# A minibinder against a Panpulmonata globin

The target was a globin from Panpulmonata, or possibly one domain of it.

Target sequence: MAEGANNISAGGVQPPSPPAPDPRLPLTPMQVFKLKKNWKGVKRRLEDTGVEMLIRLFRLEPSAQAQFKNIRHLESEDKLRMSEDLEKHAGRLMATLDDIVNNIDNVDYALSKMPTVAQQDVQFQGFTANQLALIEQPFLDAVRIILDDRYTENMDTIYRILIKFILQHLVNTTR

Starting binder: MTRDELIFLLDEIQYKYKLMMAAAGSREAKKAVIAQFEEEVSRLPKSPLADKSFREVHANLRAQLQ

Folding the sequences together gives this model.
Amino acid sequence: MAEGANNISAGGVQPPSPPAPDPRLPLTPMQVFKLKKNWKGVKRRLEDTGVEMLIRLFRLEPSAQAQFKNIRHLESEDKLRMSEDLEKHAGRLMATLDDIVNNIDNVDYALSKMPTVAQQDVQFQGFTANQLALIEQPFLDAVRIILDDRYTENMDTIYRILIKFILQHLVNTTR
Amino acid sequence: MTRDELIFLLDEIQYKYKLMMAAAGSREAKKAVIAQFEEEVSRLPKSPLADKSFREVHANLRAQLQ
Repeated sequence: MAEGANNISAGGVQPPSPPAPDPRLPLTPMQVFKLKKNWKGVKRRLEDTGVEMLIRLFRLEPSAQAQFKNIRHLESEDKLRMSEDLEKHAGRLMATLDDIVNNIDNVDYALSKMPTVAQQDVQFQGFTANQLALIEQPFLDAVRIILDDRYTENMDTIYRILIKFILQHLVNTTR
Repeated sequence: MTRDELIFLLDEIQYKYKLMMAAAGSREAKKAVIAQFEEEVSRLPKSPLADKSFREVHANLRAQLQ
């Protein structure tokens, strides 16, 4: 039967086109998919990632530690790493970032969460634009450390785009 | 093929079949997508990383037959 021969589709099922991207988001739909998949490794260790990020931020900008309630008196990284208060600050910050990442392809929603990032526990309220830019490398280093061999060159590119997008809109929120 | 290149390929395959399964409107269309996945991956280089990724994707696709 000719229908049977035609039903042997040599090319198979063709993938549909992805949805049209929001022009405000500098990530392609494929990059968003890879981001959400790769971020699961961060999500399994979300508080640890946040702690690593904040400690690295305090190395770069020691005055930033004073912005975080109940940890400004801690004098060493060992004490910071043992601090339940640092872990709580890190957990709240990272929970908001997790919400943003999981919804990054809904740009209106993701941008609606930027005030929460900037103002939760008052940690970034007094930062200048130049000080906010200092968060980028601590974030990338923390994610790289937590993800280890899952942090590929392609994922480095994607995470750099993500954090720059977040920081750009944090600056806009604090103006 | 480097490890990073392999991971890149595995992610693209997963995304392709995620889109194809989402577009499949019937159980028979879903079965055809899974059969195509099995055929495509049979032609790819074998490695422990690839085998693990394909098993996870395959299990996810088959769960969507439910």

All structures here were predicted, and the effect of each substitution was judged from those predictions rather than from experiment.

## The middle of the binder's first helix

The first variant, p.Glu12Leu, replaced a glutamate that lay against the target's Met30. The result was a large predicted loss, and the binder could no longer be placed reliably. Leucine might seem a natural partner for methionine, but the target's Lys34 is also nearby, so this position may need a polar group.

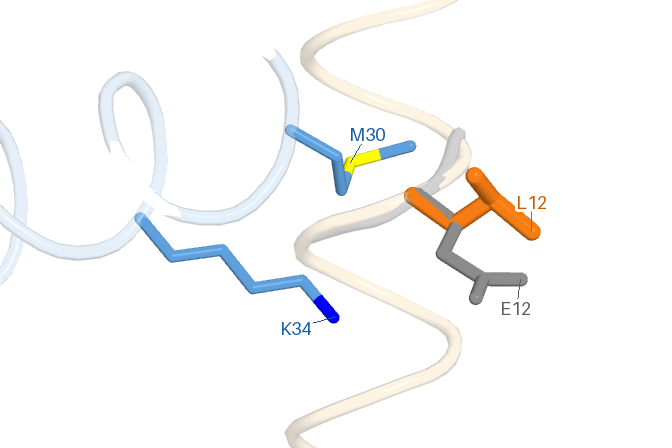
p.Glu12Leu overlaid on the earlier pose near Met30 and Lys34, with the old side chain gray, the new one orange and target residues blue. Here and below, any dashes link polar atoms that lie close in one sampled model; the text goes by what most predictions agree on, which may be fewer bonds.

Next, p.Leu19His changed a leucine that rested on the target's Pro16. A predicted loss followed, again with an uncertain binding position. Histidine's rigid, polar ring may fit poorly against the proline.

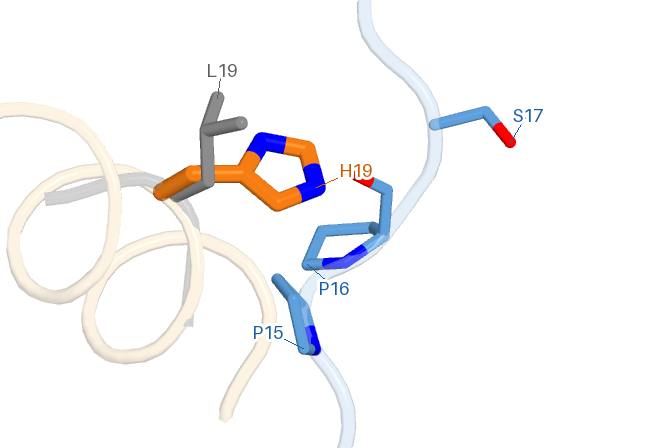
p.Leu19His overlaid on the earlier pose beside the target's Pro15, Pro16 and Ser17.

The binder's Gln14 touched the target's Phe33 and Lys37, hydrogen bonding to the latter. The substitution p.Gln14Glu gave a predicted gain and became the running best. Glutamate kept both contacts and formed a salt bridge with Lys37. It has nearly the same shape as glutamine, so it probably added charge attraction without disturbing the packing.

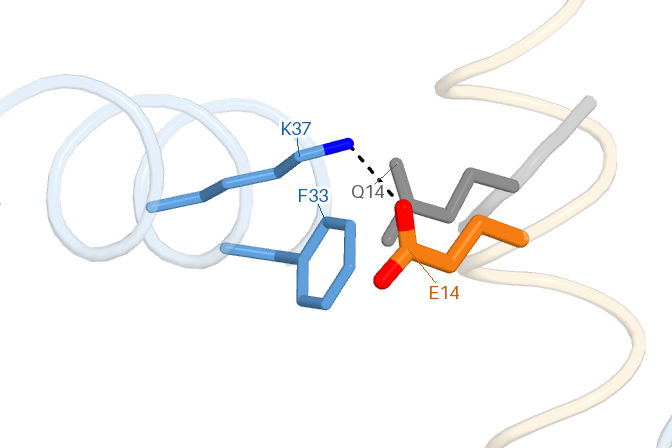
p.Gln14Glu with the target's Phe33 and Lys37.

In p.Tyr15Ile + p.Met20Tyr, the original tyrosine had covered the target's Pro29, Met30 and Phe33, while the methionine met its Val13 and Pro15. Together they produced a large predicted loss, with no dependable placement of the binder. Removing a broad ring at one site or crowding the other could be responsible, but the pair could not separate these explanations.

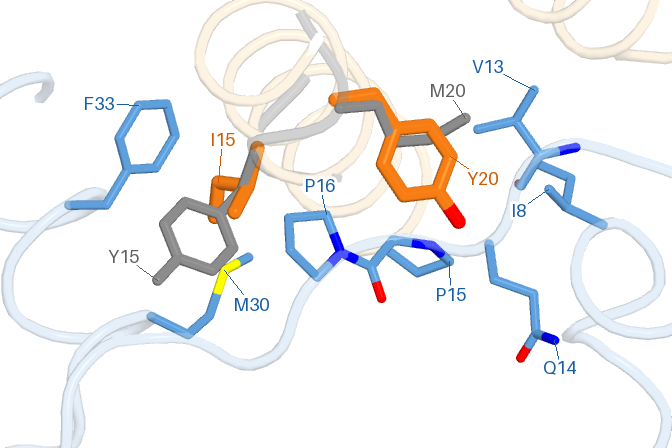
p.Tyr15Ile + p.Met20Tyr overlaid on the earlier pose near the target's Val13, Pro15, Met30 and Phe33.

## The second and third helices

Leu49, in the binder's third helix, had no consistent contact with the target. Exchanging it through p.Leu49Tyr brought a predicted loss. The tyrosine found no regular partner either, so the contacts did not explain the result.

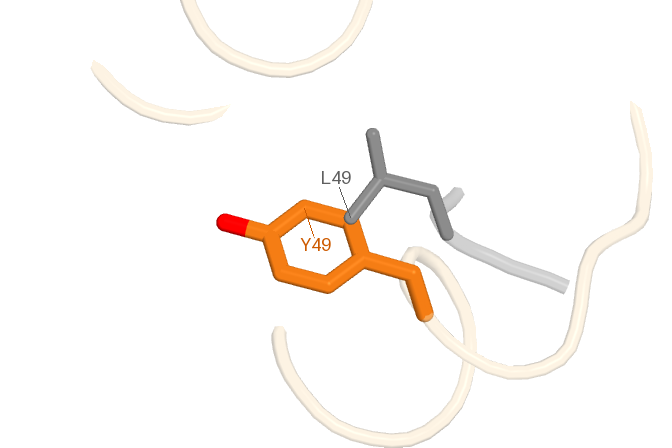
p.Leu49Tyr, with no target residue close enough to show.

The binder's Ala29, in the second helix, also lacked a lasting target contact. With p.Ala29Val came a predicted gain, and the running best now held Glu14 and Val29. Valine reached the target's Asn6 and Ile8. In addition, the binder's Gly25 made a backbone hydrogen bond to Asn6, and its Val33 met the target's Val13. The slightly larger nonpolar side chain may have helped the target's N-terminal loop settle against this helix.

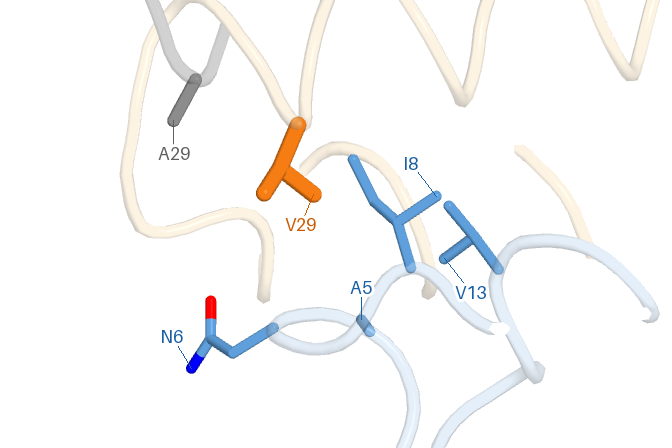
p.Ala29Val with the target's Ala5, Asn6, Ile8 and Val13.

## The face opposite the target's Phe33 and Lys37

The binder's Asp11 lay against the target's Lys34 and formed a salt bridge with Lys37. Trimming it with p.Asp11Ala caused a large predicted loss and left the binding position uncertain. Alanine cannot pair with lysine, which suggested that the carboxylate mattered.

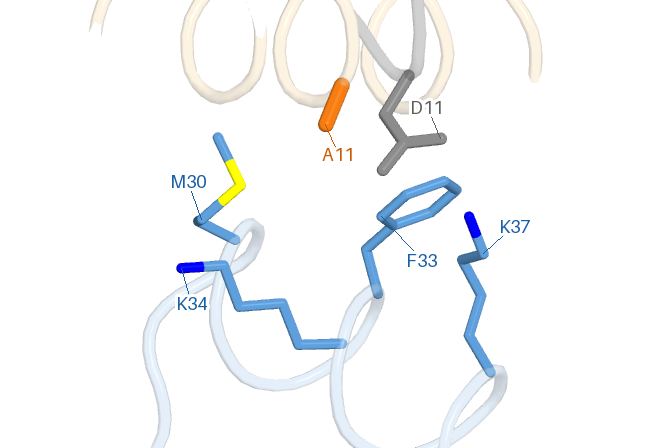
p.Asp11Ala with the target's Met30, Phe33, Lys34 and Lys37.

The variant p.Asp11Ile put a bulkier side chain in place of the same salt-bridging aspartate. Here too the predicted loss was large. Isoleucine touched the target's Phe33 and Lys34, but the salt bridge was gone. The binder's Arg3 also lost its hydrogen bond to the target's Asp149 backbone, and its Asp4 left the target's Thr152. Nonpolar packing apparently could not substitute for the charge.

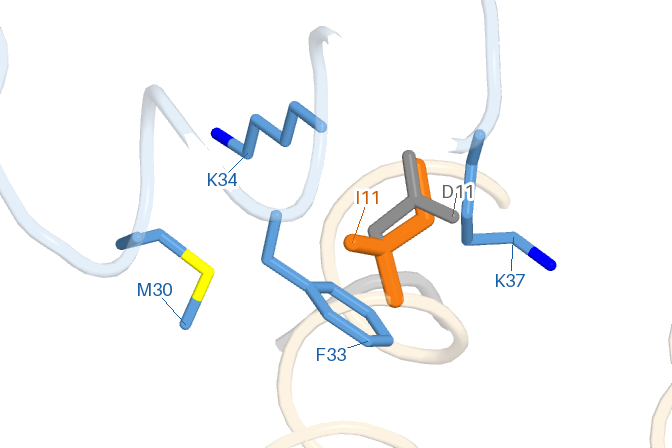
p.Asp11Ile with the target's Met30, Phe33, Lys34 and Lys37.

The substitution p.Tyr15Phe removed only the hydroxyl from the ring covering the target's Pro29, Met30 and Phe33. It registered a predicted loss. Phenylalanine retained all three partners and even added the target's Pro18, so the contacts offered no explanation. The hydroxyl may have contributed, although no hydrogen bond to the target had been seen for it.

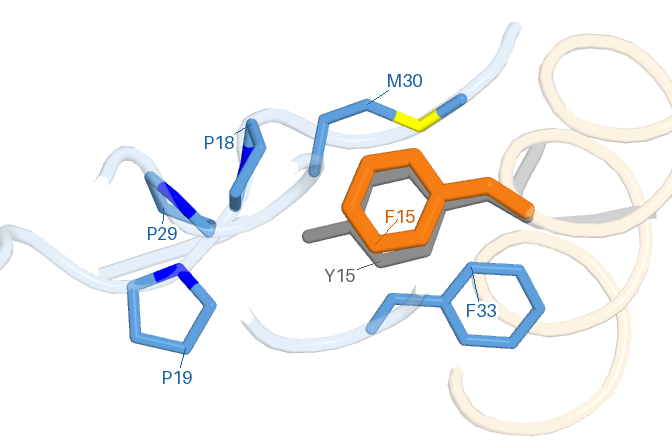
p.Tyr15Phe among the target's Pro18, Pro29, Met30 and Phe33.

With p.Tyr15Lys, the tyrosine on that same patch gave way to a flexible, charged chain. This led to a large predicted loss. The binder adopted a different pose, in which the lysine held no consistent target contact. The nonpolar patch probably needs a broad ring to anchor the helix.

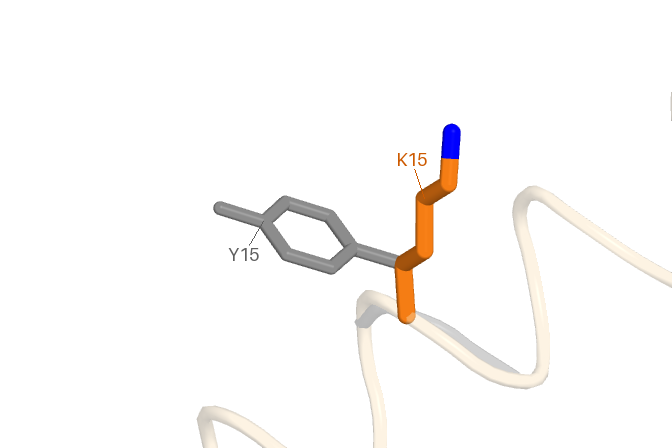
p.Tyr15Lys with the earlier binder overlaid on the new pose and no target residue close enough to show.

## The edges of the interface

The binder's Glu28 only grazed the target's Ile8. After p.Glu28Pro the prediction was essentially unchanged, and the running best stood. Proline made no regular target contact, suggesting that the glancing one had been worth little.

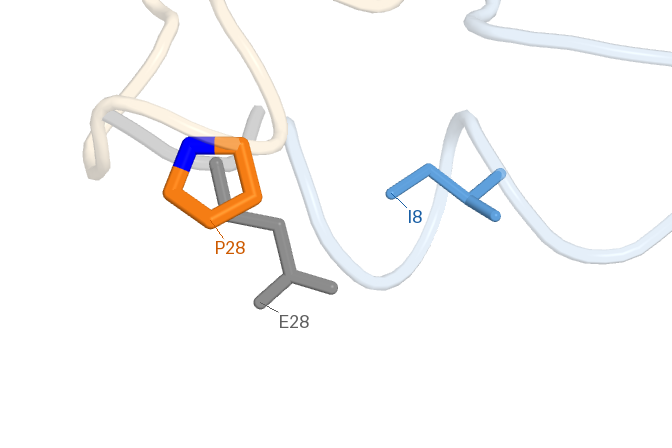
p.Glu28Pro near the target's Ile8.

Early in the first helix, the binder's Phe8 leaned on the target's Asn154. The substitution p.Phe8Asp yielded a predicted gain and joined the running best. Aspartate preserved the contact and added a hydrogen bond to Asn154. A small polar group likely suited this polar partner better than an aromatic ring did.

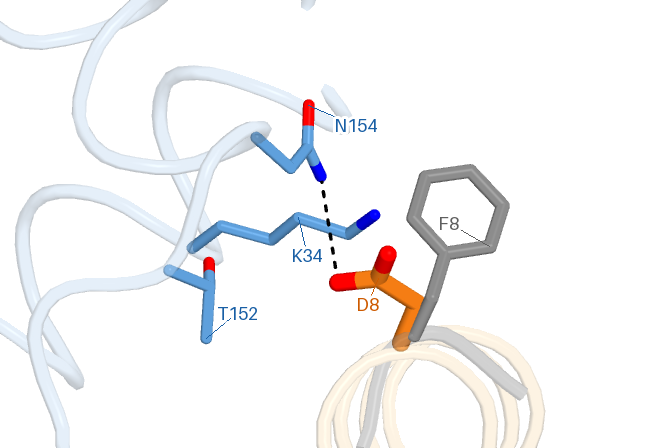
p.Phe8Asp with the target's Lys34, Thr152 and Asn154.

The variant p.Glu39Asp shortened a second-helix side chain that had no stable target partner. It made no appreciable predicted difference and was not kept. Aspartate likewise stayed clear of the target, although the binder's Ile7 regained a contact with the target's Thr152 that the starting design had made.

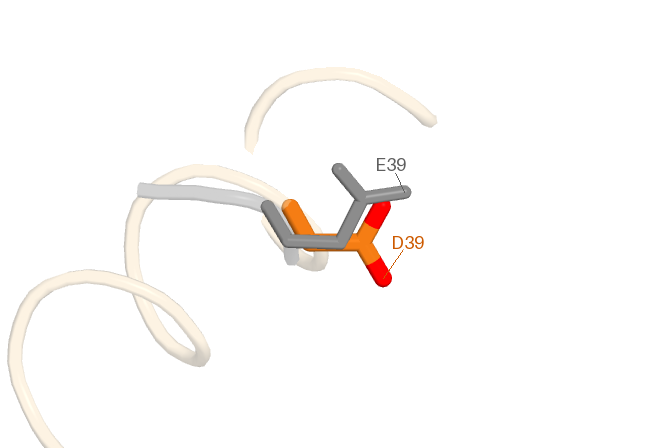
p.Glu39Asp, with no target residue close enough to show.

In the third helix, p.Arg62Met replaced another residue without a persistent target contact. Neither a gain nor a loss was predicted, so Arg62 stayed. Methionine did not engage the target, and the binder's Met20 lost a contact with the target's Pro16 at no evident cost.

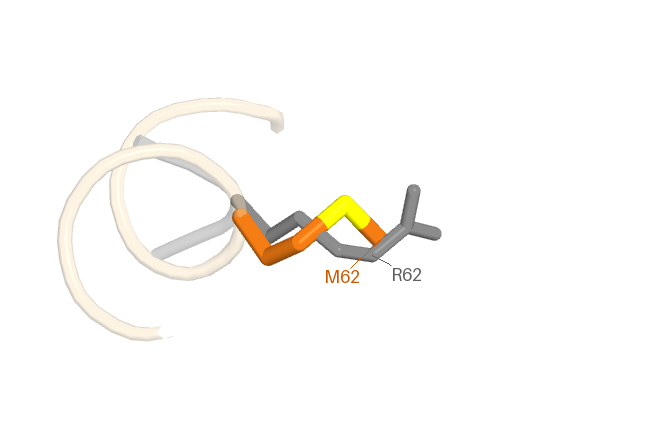
p.Arg62Met, with no target residue close enough to show.

The pair p.Leu49Tyr + p.Ala50Arg altered two binder residues that had no regular hold on the target. The prediction came out about level, and neither was retained. This time Tyr49 hydrogen bonded to the target's Asp149, while Arg50 found no partner. The binder's Asp4, Ile7 and Asp8 gained interactions around the target's Thr152 and Glu153. However, its Arg3 lost both the salt bridge and the hydrogen bond to Asp149, and its Met20 left Pro16. These changes may have cancelled out. Because the running best had changed since Tyr49 was tried alone, the different outcome could not be credited to Arg50.

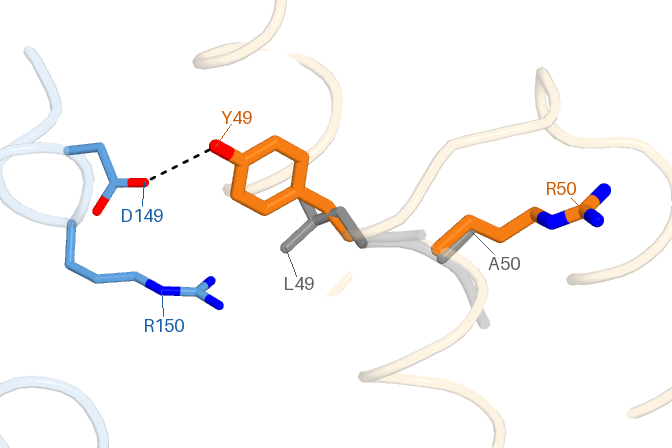
p.Leu49Tyr + p.Ala50Arg near the target's Asp149 and Arg150.

## Along the first helix

By now the binder's Leu19 touched the target's Pro16 and Pro18. The substitution p.Leu19Thr proved neutral in the prediction and was set aside. Threonine kept only Pro16. The binder's Val29 picked up the target's Val13, while its Lys18 and Met20 lost Phe33 and Pro16, respectively. Given the earlier histidine result, this site seemed to tolerate a small polar residue more readily than a ring.

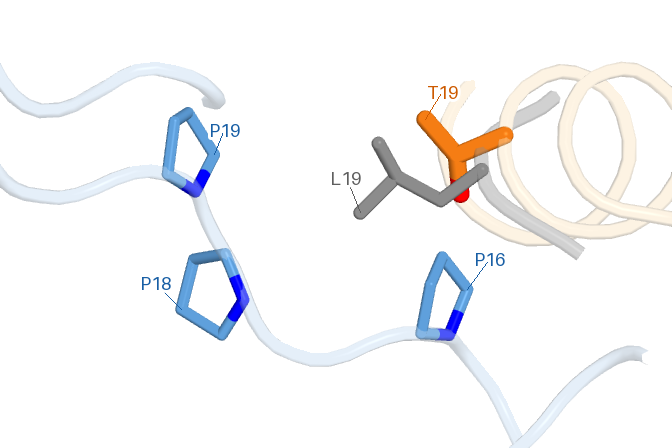
p.Leu19Thr beside the target's Pro16, Pro18 and Pro19.

In p.Asp8Asn + p.Glu12Ser, the outgoing aspartate had hydrogen bonded to the target's Asn154, and the glutamate had rested on its Met30. The combination delivered a predicted gain and became the running best. Both new residues preserved those contacts and added hydrogen bonds to the target's Lys34. The binder's Asp4 also bonded to the target's Glu153 backbone and its Ile7 met Thr152, while its Met20 left Pro16. The bonds around Lys34 plausibly helped, consistent with leucine's poor showing at position 12, but neither substitution was tested alone.

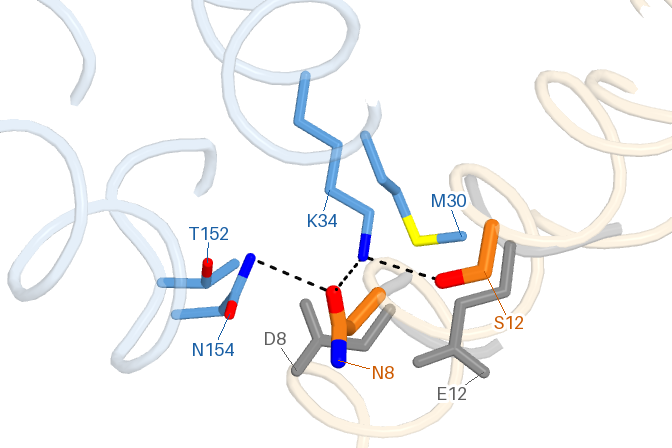
p.Asp8Asn + p.Glu12Ser with the target's Met30, Lys34, Thr152 and Asn154.

## The whole interface

The best design overall carried p.Phe8Asn + p.Glu12Ser + p.Gln14Glu + p.Ala29Val. It showed a large predicted gain over the starting binder, and its interface was modelled with confidence.

Final binder: MTRDELINLLDSIEYKYKLMMAAAGSREVKKAVIAQFEEEVSRLPKSPLADKSFREVHANLRAQLQ

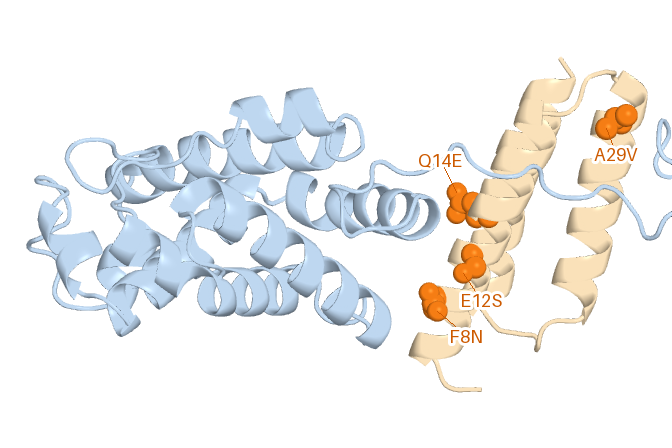
The final complex, with the target pale blue, the binder pale orange and side chains that differ from the start shown as orange spheres.

The predictions favored a first helix that matched each part of the target's surface. They favored acidic residues at binder positions 11 and 14, both paired with the target's Lys37, and tyrosine at position 15 over its Pro29, Met30 and Phe33. At positions 8 and 12, small polar side chains able to hydrogen bond to the target's Asn154 and Lys34 did best. The binder's Arg3 also paired with the target's Asp149, though it was never varied.

Along the target's N-terminal loop, the binder's Leu19, Met20, Ala23 and Val33 supplied nonpolar packing, and its Gln36 bonded to the target's Val13 backbone. Valine was preferred to alanine at binder position 29, although its own contacts did not persist in the final model.

The predictions argued against nonpolar replacements at binder positions 11 and 12, histidine at 19, phenylalanine or lysine at 15, and tyrosine alone at 49. Substitutions at 28, 39 and 62 offered no predicted benefit.